Reading substitutions in a nanobody against a TusA family sulfurtransferase

The target is a TusA family sulfurtransferase from the Terrabacteria group, and the sequence used here may be one domain of the protein. The binding site spreads across strands, their neighboring loops and one side of a helix.

Target sequence: MDSQSEIQQQQKSDAQIDLRGTPCPINFVKTKLYLEKMMPGEILEVWLDPGEPIEQVPDSLIVEGYQIEEIKDQSEYFVLKVRCPEMVA

Starting nanobody (VHH) sequence: EVQLVESGGGLVQPGGSLRLSCAASGFPAELYAMSWVRQAPGKGLEWVATIQPINNSTDYVDSVKGRFTISRDNAKKSLYLQMNSLRAEDTAVYYCAKVRSYRYEIISRGQGTLVTVSS

Structure prediction before any mutation:
């Protein structure tokens, strides 16, 4: 449990995907497609390279109406947390 | 909707092997941590093993380390548990679970598959 707890306590997300090495716009398209398949209110954690991926993907998601919960700088990559929209009546 | 269907359980002698399968549908299973948990007759639920998304790192309860191997096939949306060197105390209903990566809290689980280890 301790090793599991150490990893888990740094991440309060429901789902995770590593998109390091995935260029724009494919990284954005994959993120959006996965978000559409997740449950409302869930948080997707996305790992992105520095440069164009972290500069473009969050902005593109915001334009699409997604809420960015957090962006963390992990020195060699970034962690983006995106919330799936709640169901609209 | 989330659907998890376990299979591969059965009766096996001590020292034997079984491979459990779990078919996942209704969600992008490759993005979630997935666990096997088990419930022995008359007992509470016991965590057995977890496989994380991204790097597929694995973790096991001490009593099964070296004997059980969790794995997944993301293309088939399937989770597996290879159980070797089975013991009577491994007798339980085994459940596949979609879990939060944080603390392995169960989000959803299937109906289970019975494994009986008996002479």
């Amino acid at each position: 449990m301790d090793s599991q707890s150490e990893i888990q306590q740094q991440q309060k997300s429901d789902a995770q995907i590593d998109l390091r090495g995935t260029p724009c716009p494919i990284n954005f398209v994959k993120t959006k497609l996965y978000l559409e398949k997740m449950m409302p209110g869930e948080i997707l954690e996305v790992w992105l390279d520095p440069g164009e991926p972290i500069e473009q993907v969050p902005d593109s998601l915001i334009v699409e109406g997604y809420q960015i919960e957090e962006i963390k700088d992990q020195s060699e990559y970034f962690v983006l947390k995106v919330r799936c929209p709640e169901m609209v009546a | 909707e989330v659907q998890l269907v376990e299979s591969g359980g059965g009766l096996v002698q001590p020292g034997g092997s079984l491979r459990l399968s779990c078919a996942a549908s209704g969600f992008p299973a490759e993005l979630y941590a997935m666990s096997w948990v088990r419930q022995a007759p008359g007992k509470g639920l016991e965590w057995v093993a977890t496989i994380q998304p991204i790097n597929n790192s694995t973790d096991y309860v001490d009593s099964v380390k070296g004997r059980f191997t969790i794995s997944r096939d993301n293309a088939k949306k399937s989770l597996y548990l290879q159980m070797n060197s089975l013991r009577a105390e491994d007798t339980a209903v085994y459940y596949c679970a979609k879990v939060r990566s944080y603390r392995y809290e169960i989000i959803s689980r299937g109906q289970g598959t019975l494994v009986t280890v008996s002479s």

Residues are numbered sequentially along each chain, not by an antibody scheme. All structures and binding effects here come from computation rather than measurement.

On the target, the strands supply Ala15 through Asp18, Glu42, Leu44 and Trp47, the helix supplies Tyr34 and Lys37, and the loops supply Lys12 through Asp14, Met38 and Met39. The nanobody meets this surface mainly with its binding loops, CDR1, CDR2 and CDR3. Every substitution is in the binder, and each variant is made from and compared with the baseline, the best design so far.

What consequence would you predict for target engagement from Tyr32→Thr?

Result: Probably much weaker engagement. In the baseline, Tyr32 of CDR1 lies against target Asp14, Ala15 and Glu42 and hydrogen bonds to Glu42. The variant cannot be placed reliably on the target, so its contacts are unknown, but threonine is probably too short to do both jobs. Tyr32 stays.

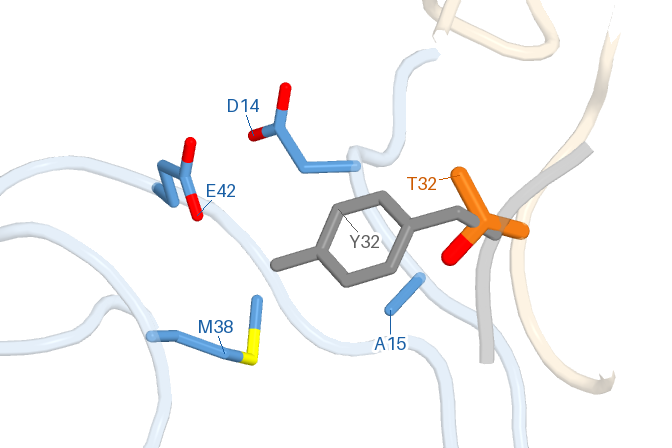
Tyr32→Thr near target Asp14, Ala15, Met38 and Glu42, with the old side chain gray, the new one orange and target residues blue. These views use one predicted model apiece and draw its polar contacts as dashes; a bond that most other predictions lack is treated as absent in the text.

Gain, loss or no change from Leu31→Tyr?

Result: A large predicted loss. Leu31 of CDR1 nestles among target Ala15, Ile17 and Tyr34, while its backbone hydrogen bonds to that of Gln16. No dependable complex emerges with tyrosine, whose large, polar-tipped ring may not fit this mostly nonpolar space between strand and helix.

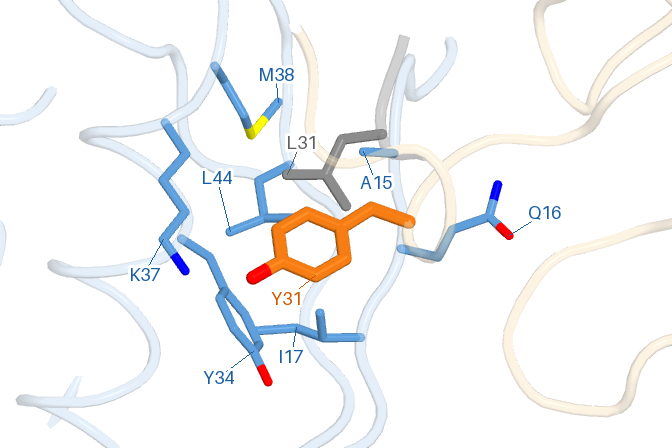
Leu31→Tyr among target Ala15, Gln16, Ile17, Tyr34 and Met38.

Can you tell whether the Ser101→Lys + Arg103→Leu variant gains or loses affinity?

Result: It is predicted to lose affinity. Both CDR3 residues sit at the fringe of the interface, Ser101 grazing target Ser13 and Gln16, and Arg103 grazing Gln4. The variant's placement is uncertain, and these faint contacts neither explain the loss nor show which substitution causes it.

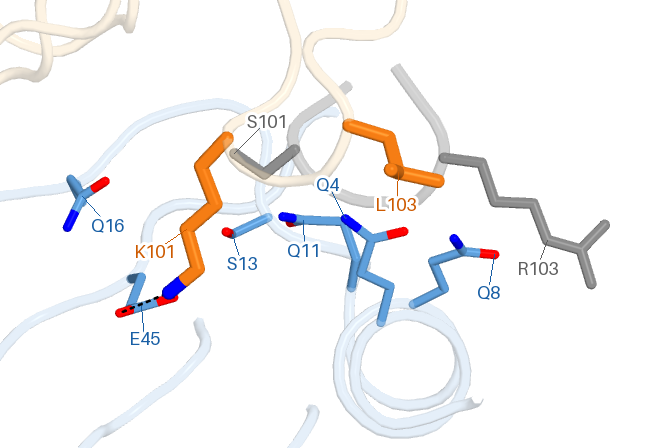
Ser101→Lys + Arg103→Leu with target residues including Gln4, Ser13 and Gln16.

If Pro28→Lys + Asp59→Ile were made, would you expect a stronger or weaker binder?

Result: Much weaker, by prediction, with no trustworthy binding geometry. Pro28 of CDR1 rests against target Tyr34 and Lys37, whereas Asp59 of CDR2 has no lasting target contact. Replacing a rigid ring with a positive charge beside target Lys37 is a plausible cause, although the two substitutions are not separated.

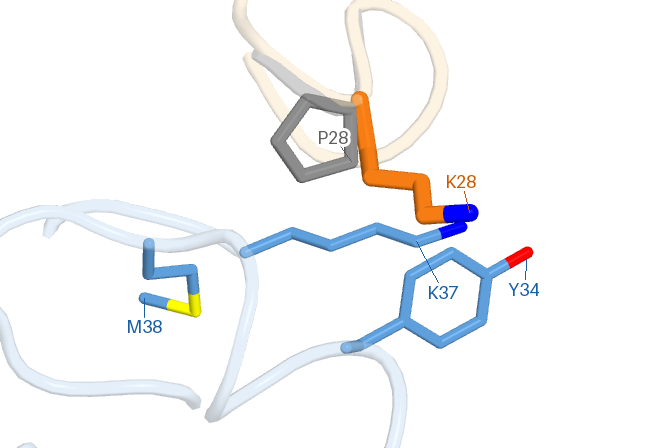
Pro28→Lys, overlaid on the baseline pose, beside target Tyr34, Lys37 and Met38.

Could Leu31→Ser cost the binder some of its grip on the target?

Result: Yes, the modelled grip loosens greatly, and the binder's position becomes uncertain. Small, polar serine probably cannot cover target Ala15, Ile17 and Tyr34 as leucine does. Taken with the tyrosine variant, this suggests that the position needs a nonpolar side chain of moderate size.

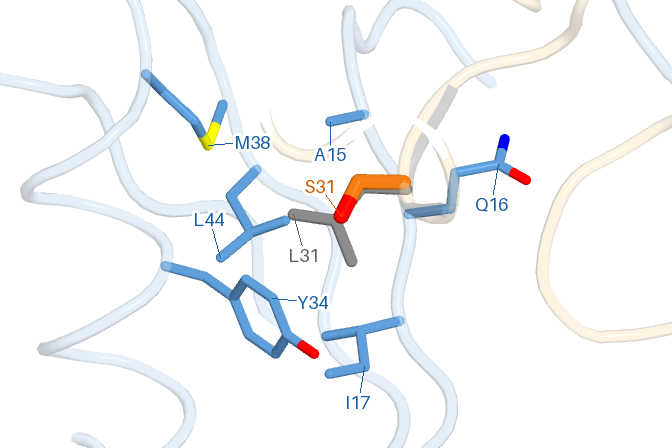
Leu31→Ser, overlaid on the baseline pose, among target Ala15, Gln16, Ile17 and Tyr34.

Ile54→Ser: keep or toss, binding-wise?

Result: Toss; predicted binding worsens sharply. Ile54 of CDR2 lies across target Gln16, Ile17, Asp18 and Trp47. The variant yields no reliable complex, but serine would offer far less nonpolar surface to this strand and the tryptophan ring beside it.

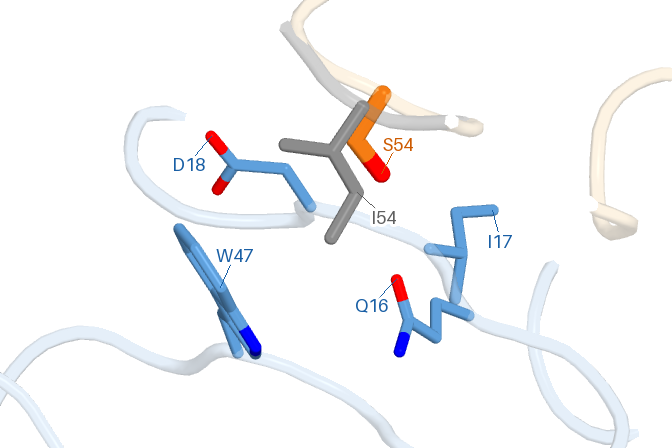
Ile54→Ser, overlaid on the baseline pose, near target Gln16, Ile17, Asp18 and Trp47.

What would you predict Tyr32→Ile + Tyr102→Phe does to target engagement?

Result: Probably much weaker engagement, with no settled placement. Isoleucine at 32 cannot supply the hydrogen bond to target Glu42. Tyr102 of CDR3, which leans on target Gln8, loses only its hydroxyl. The earlier threonine result makes position 32 the likelier cause, without clearing position 102.

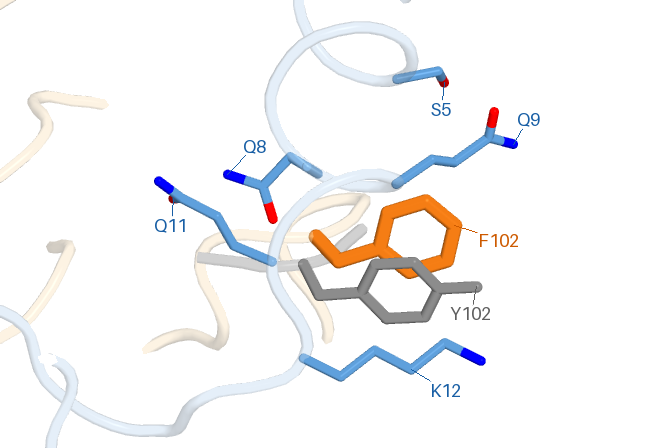
Tyr102→Phe, overlaid on the baseline pose, near target Gln8, Gln9, Gln11 and Lys12.

Gain, loss or no change from Glu30→Tyr?

Result: A large computed loss. Glu30 of CDR1 lies against target Tyr34 and hydrogen bonds to it. A bulky neutral ring may be unable to reproduce the carboxylate's geometry, though the variant's own contacts are too uncertain to read. The starting design remains the baseline.

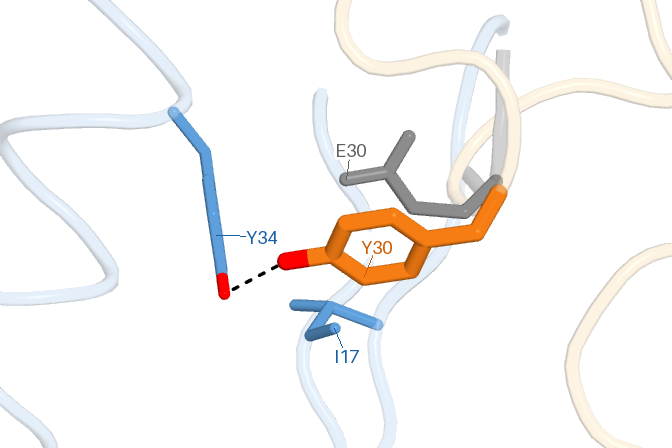
Glu30→Tyr beside target Ile17 and Tyr34.

Does the Leu31→Ile + Ile54→Pro variant gain or lose affinity for the target?

Result: It gains predicted affinity. Ile31 keeps the contacts with target Ala15, Ile17 and Tyr34 and the backbone bond to Gln16, and it also reaches Met38. Pro54 still covers target Ile17, Asp18 and Trp47, though here it gives up Gln16, which gains a hydrogen bond from binder Ser101. Both substitutions stay nonpolar while changing shape, and proline may also stiffen CDR2. Neither can be credited alone, and both enter the baseline.

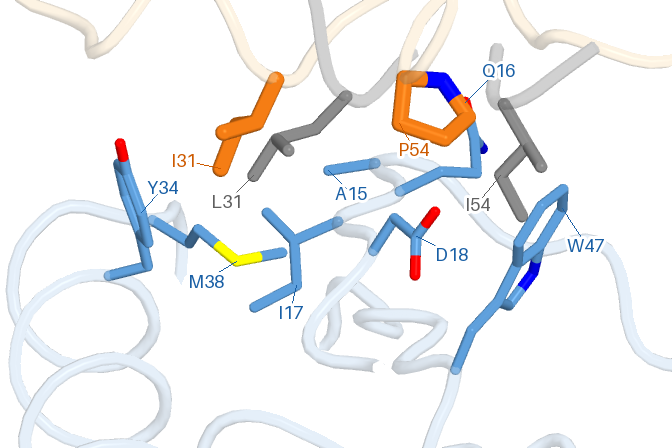
Leu31→Ile + Ile54→Pro with target Ala15 through Asp18, Tyr34, Met38 and Trp47.

If Glu30→Ile were made, would you call the result a stronger or weaker binder?

Result: Weaker, as modelled. Ile30 still touches target Tyr34, but its hydrocarbon side chain cannot form glutamate's hydrogen bond. Packing alone appears insufficient here, and Glu30 stays.

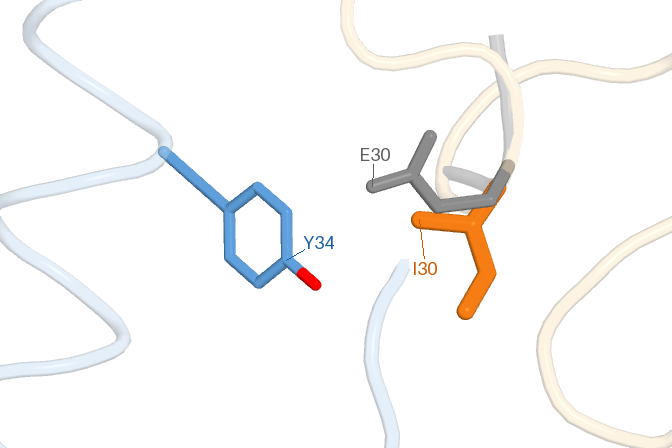
Glu30→Ile beside target Tyr34.

Could Arg103→Asp cost the binder some of its grip?

Result: No, the predicted grip tightens. Neither residue at this CDR3 position makes a persistent target contact, so contacts do not explain the gain. Reversing the charge might alter the loop's shape or its longer-range electrostatics, but that is conjecture. Asp103 joins the baseline.

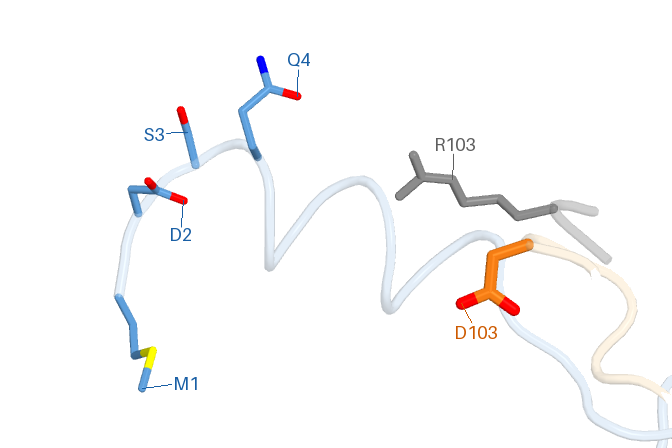
Arg103→Asp with target Met1, Asp2, Ser3 and Gln4.

Glu30→Asp + Pro53→Gly: keep or toss?

Result: Toss; computed binding worsens. The shorter Asp30 keeps the hydrogen bond to target Tyr34 but no longer packs against it. In CDR2, Gly53 only grazes target Gln16, where proline sits snugly, and it may make the loop more flexible. Either loss could matter, and a salt bridge gained between binder Lys98 and target Glu42 does not make up the difference.

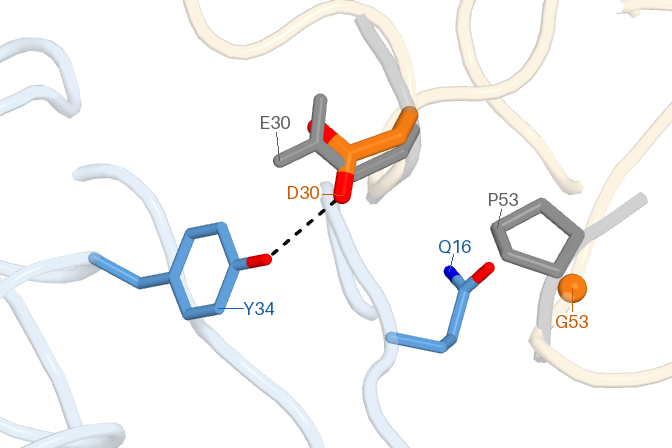
Glu30→Asp + Pro53→Gly near target Gln16 and Tyr34.

What consequence for target engagement do you predict from Glu30→Tyr + Pro53→Ser?

Result: Probably much weaker engagement. The variant replaces both the carboxylate that bonds to target Tyr34 and the ring that rests on target Gln16, and no credible arrangement emerges. Tyr30 alone fares very poorly in the starting design, so it may be sufficient here; the share due to Ser53 is unknown.

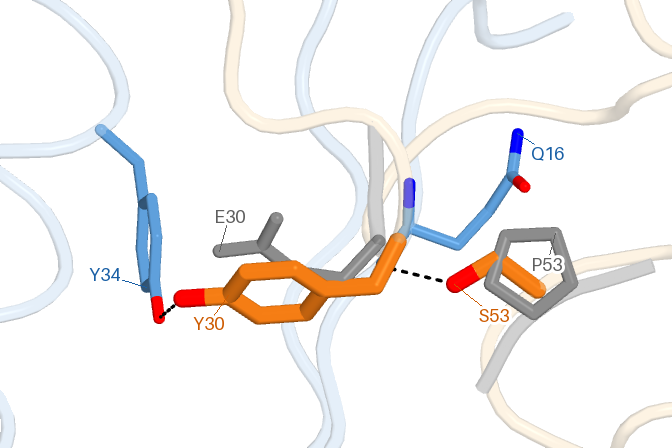
Glu30→Tyr + Pro53→Ser near target Gln16 and Tyr34.

Gain, loss or no change from Tyr32→Arg + Ser101→Asn?

Result: A large predicted loss. Arg32 looks well connected, touching target Asp14 and Ala15, hydrogen bonding to the Asp14 backbone and forming a salt bridge with Glu42. Asn101 bonds to target Ser13, whereas serine bonds to both the Ser13 backbone and Gln16. Elsewhere, binder Ile31 trades target Met38 for Gln16, binder Asn55 meets target Trp47, and binder Arg100 comes near the like charge of target Lys12. That repulsion, the lost contacts or the cost of stripping water from arginine could outweigh the salt bridge. Neither substitution is isolated, and neither is kept.

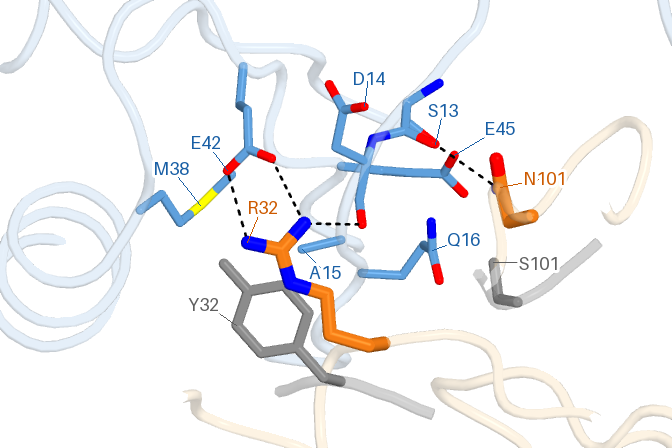
Tyr32→Arg + Ser101→Asn with target Ser13 through Gln16, Met38 and Glu42.

Can you tell whether the Asn55→Thr variant gains or loses affinity?

Result: It is expected to gain affinity. Asn55 of CDR2 has no consistent target contact in the baseline, while Thr55 settles against target Trp47. Threonine's methyl group plausibly suits the aromatic ring better than a polar amide does, extending the nonpolar patch beside binder Pro54. Thr55 is carried forward.

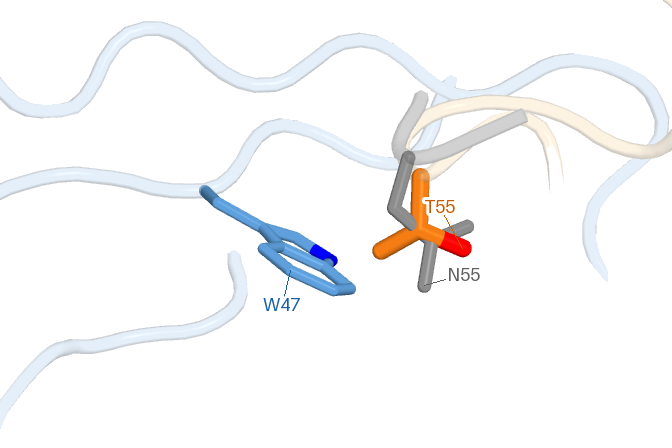
Asn55→Thr beside target Trp47.

If Tyr32→Asn were made, would you expect a stronger or weaker binder?

Result: Much weaker, by prediction. Asn32 hydrogen bonds to the backbone of target Asp14, but loses the packing against Asp14, Ala15 and Glu42 and the bond to Glu42. A salt bridge gained between binder Arg100 and target Asp14 does not rescue it. As with arginine, new polar contacts seem a poor exchange for the ring and its hydroxyl, so Tyr32 stays.

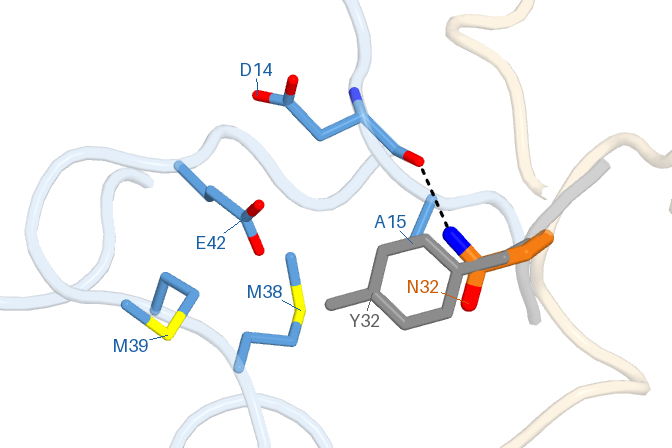
Tyr32→Asn near target Asp14, Ala15, Met38, Met39 and Glu42.

The best design of the series carries Leu31→Ile + Ile54→Pro + Asn55→Thr + Arg103→Asp. It is predicted to be far better than the starting design, and its interface is modelled with confidence.

Final sequence: EVQLVESGGGLVQPGGSLRLSCAASGFPAEIYAMSWVRQAPGKGLEWVATIQPPTNSTDYVDSVKGRFTISRDNAKKSLYLQMNSLRAEDTAVYYCAKVRSYDYEIISRGQGTLVTVSS

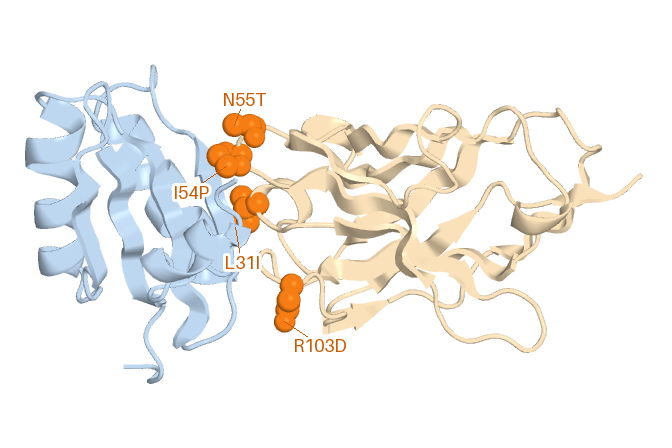
The whole final complex, with the target pale blue, the binder pale orange and side chains that differ from the start as orange spheres.

For this target, the predictions favor an interface carried by the binder's CDR1 and CDR2. Position 31 suits a medium-sized aliphatic side chain among target Ala15, Ile17, Tyr34 and Met38, with its backbone bonded to Gln16. Position 32 prefers tyrosine, which covers target Asp14 and Ala15 and bonds to Glu42. Position 30 prefers glutamate, which both lies against target Tyr34 and bonds to it. Compact side chains with nonpolar surface, Pro54 and Thr55, suit the area around target Trp47. Binder Pro28 against the helix, and Pro53 and Ser101 against target Gln16, seem worth keeping, though each is changed only alongside another residue. Aspartate is favored over arginine at 103, for no evident contact reason.

The predictions argue against serine at 31 or 54, tyrosine at 30 or 31, and every replacement tried for Tyr32. They also caution against judging a variant by a new salt bridge or hydrogen bond when it gives up close packing.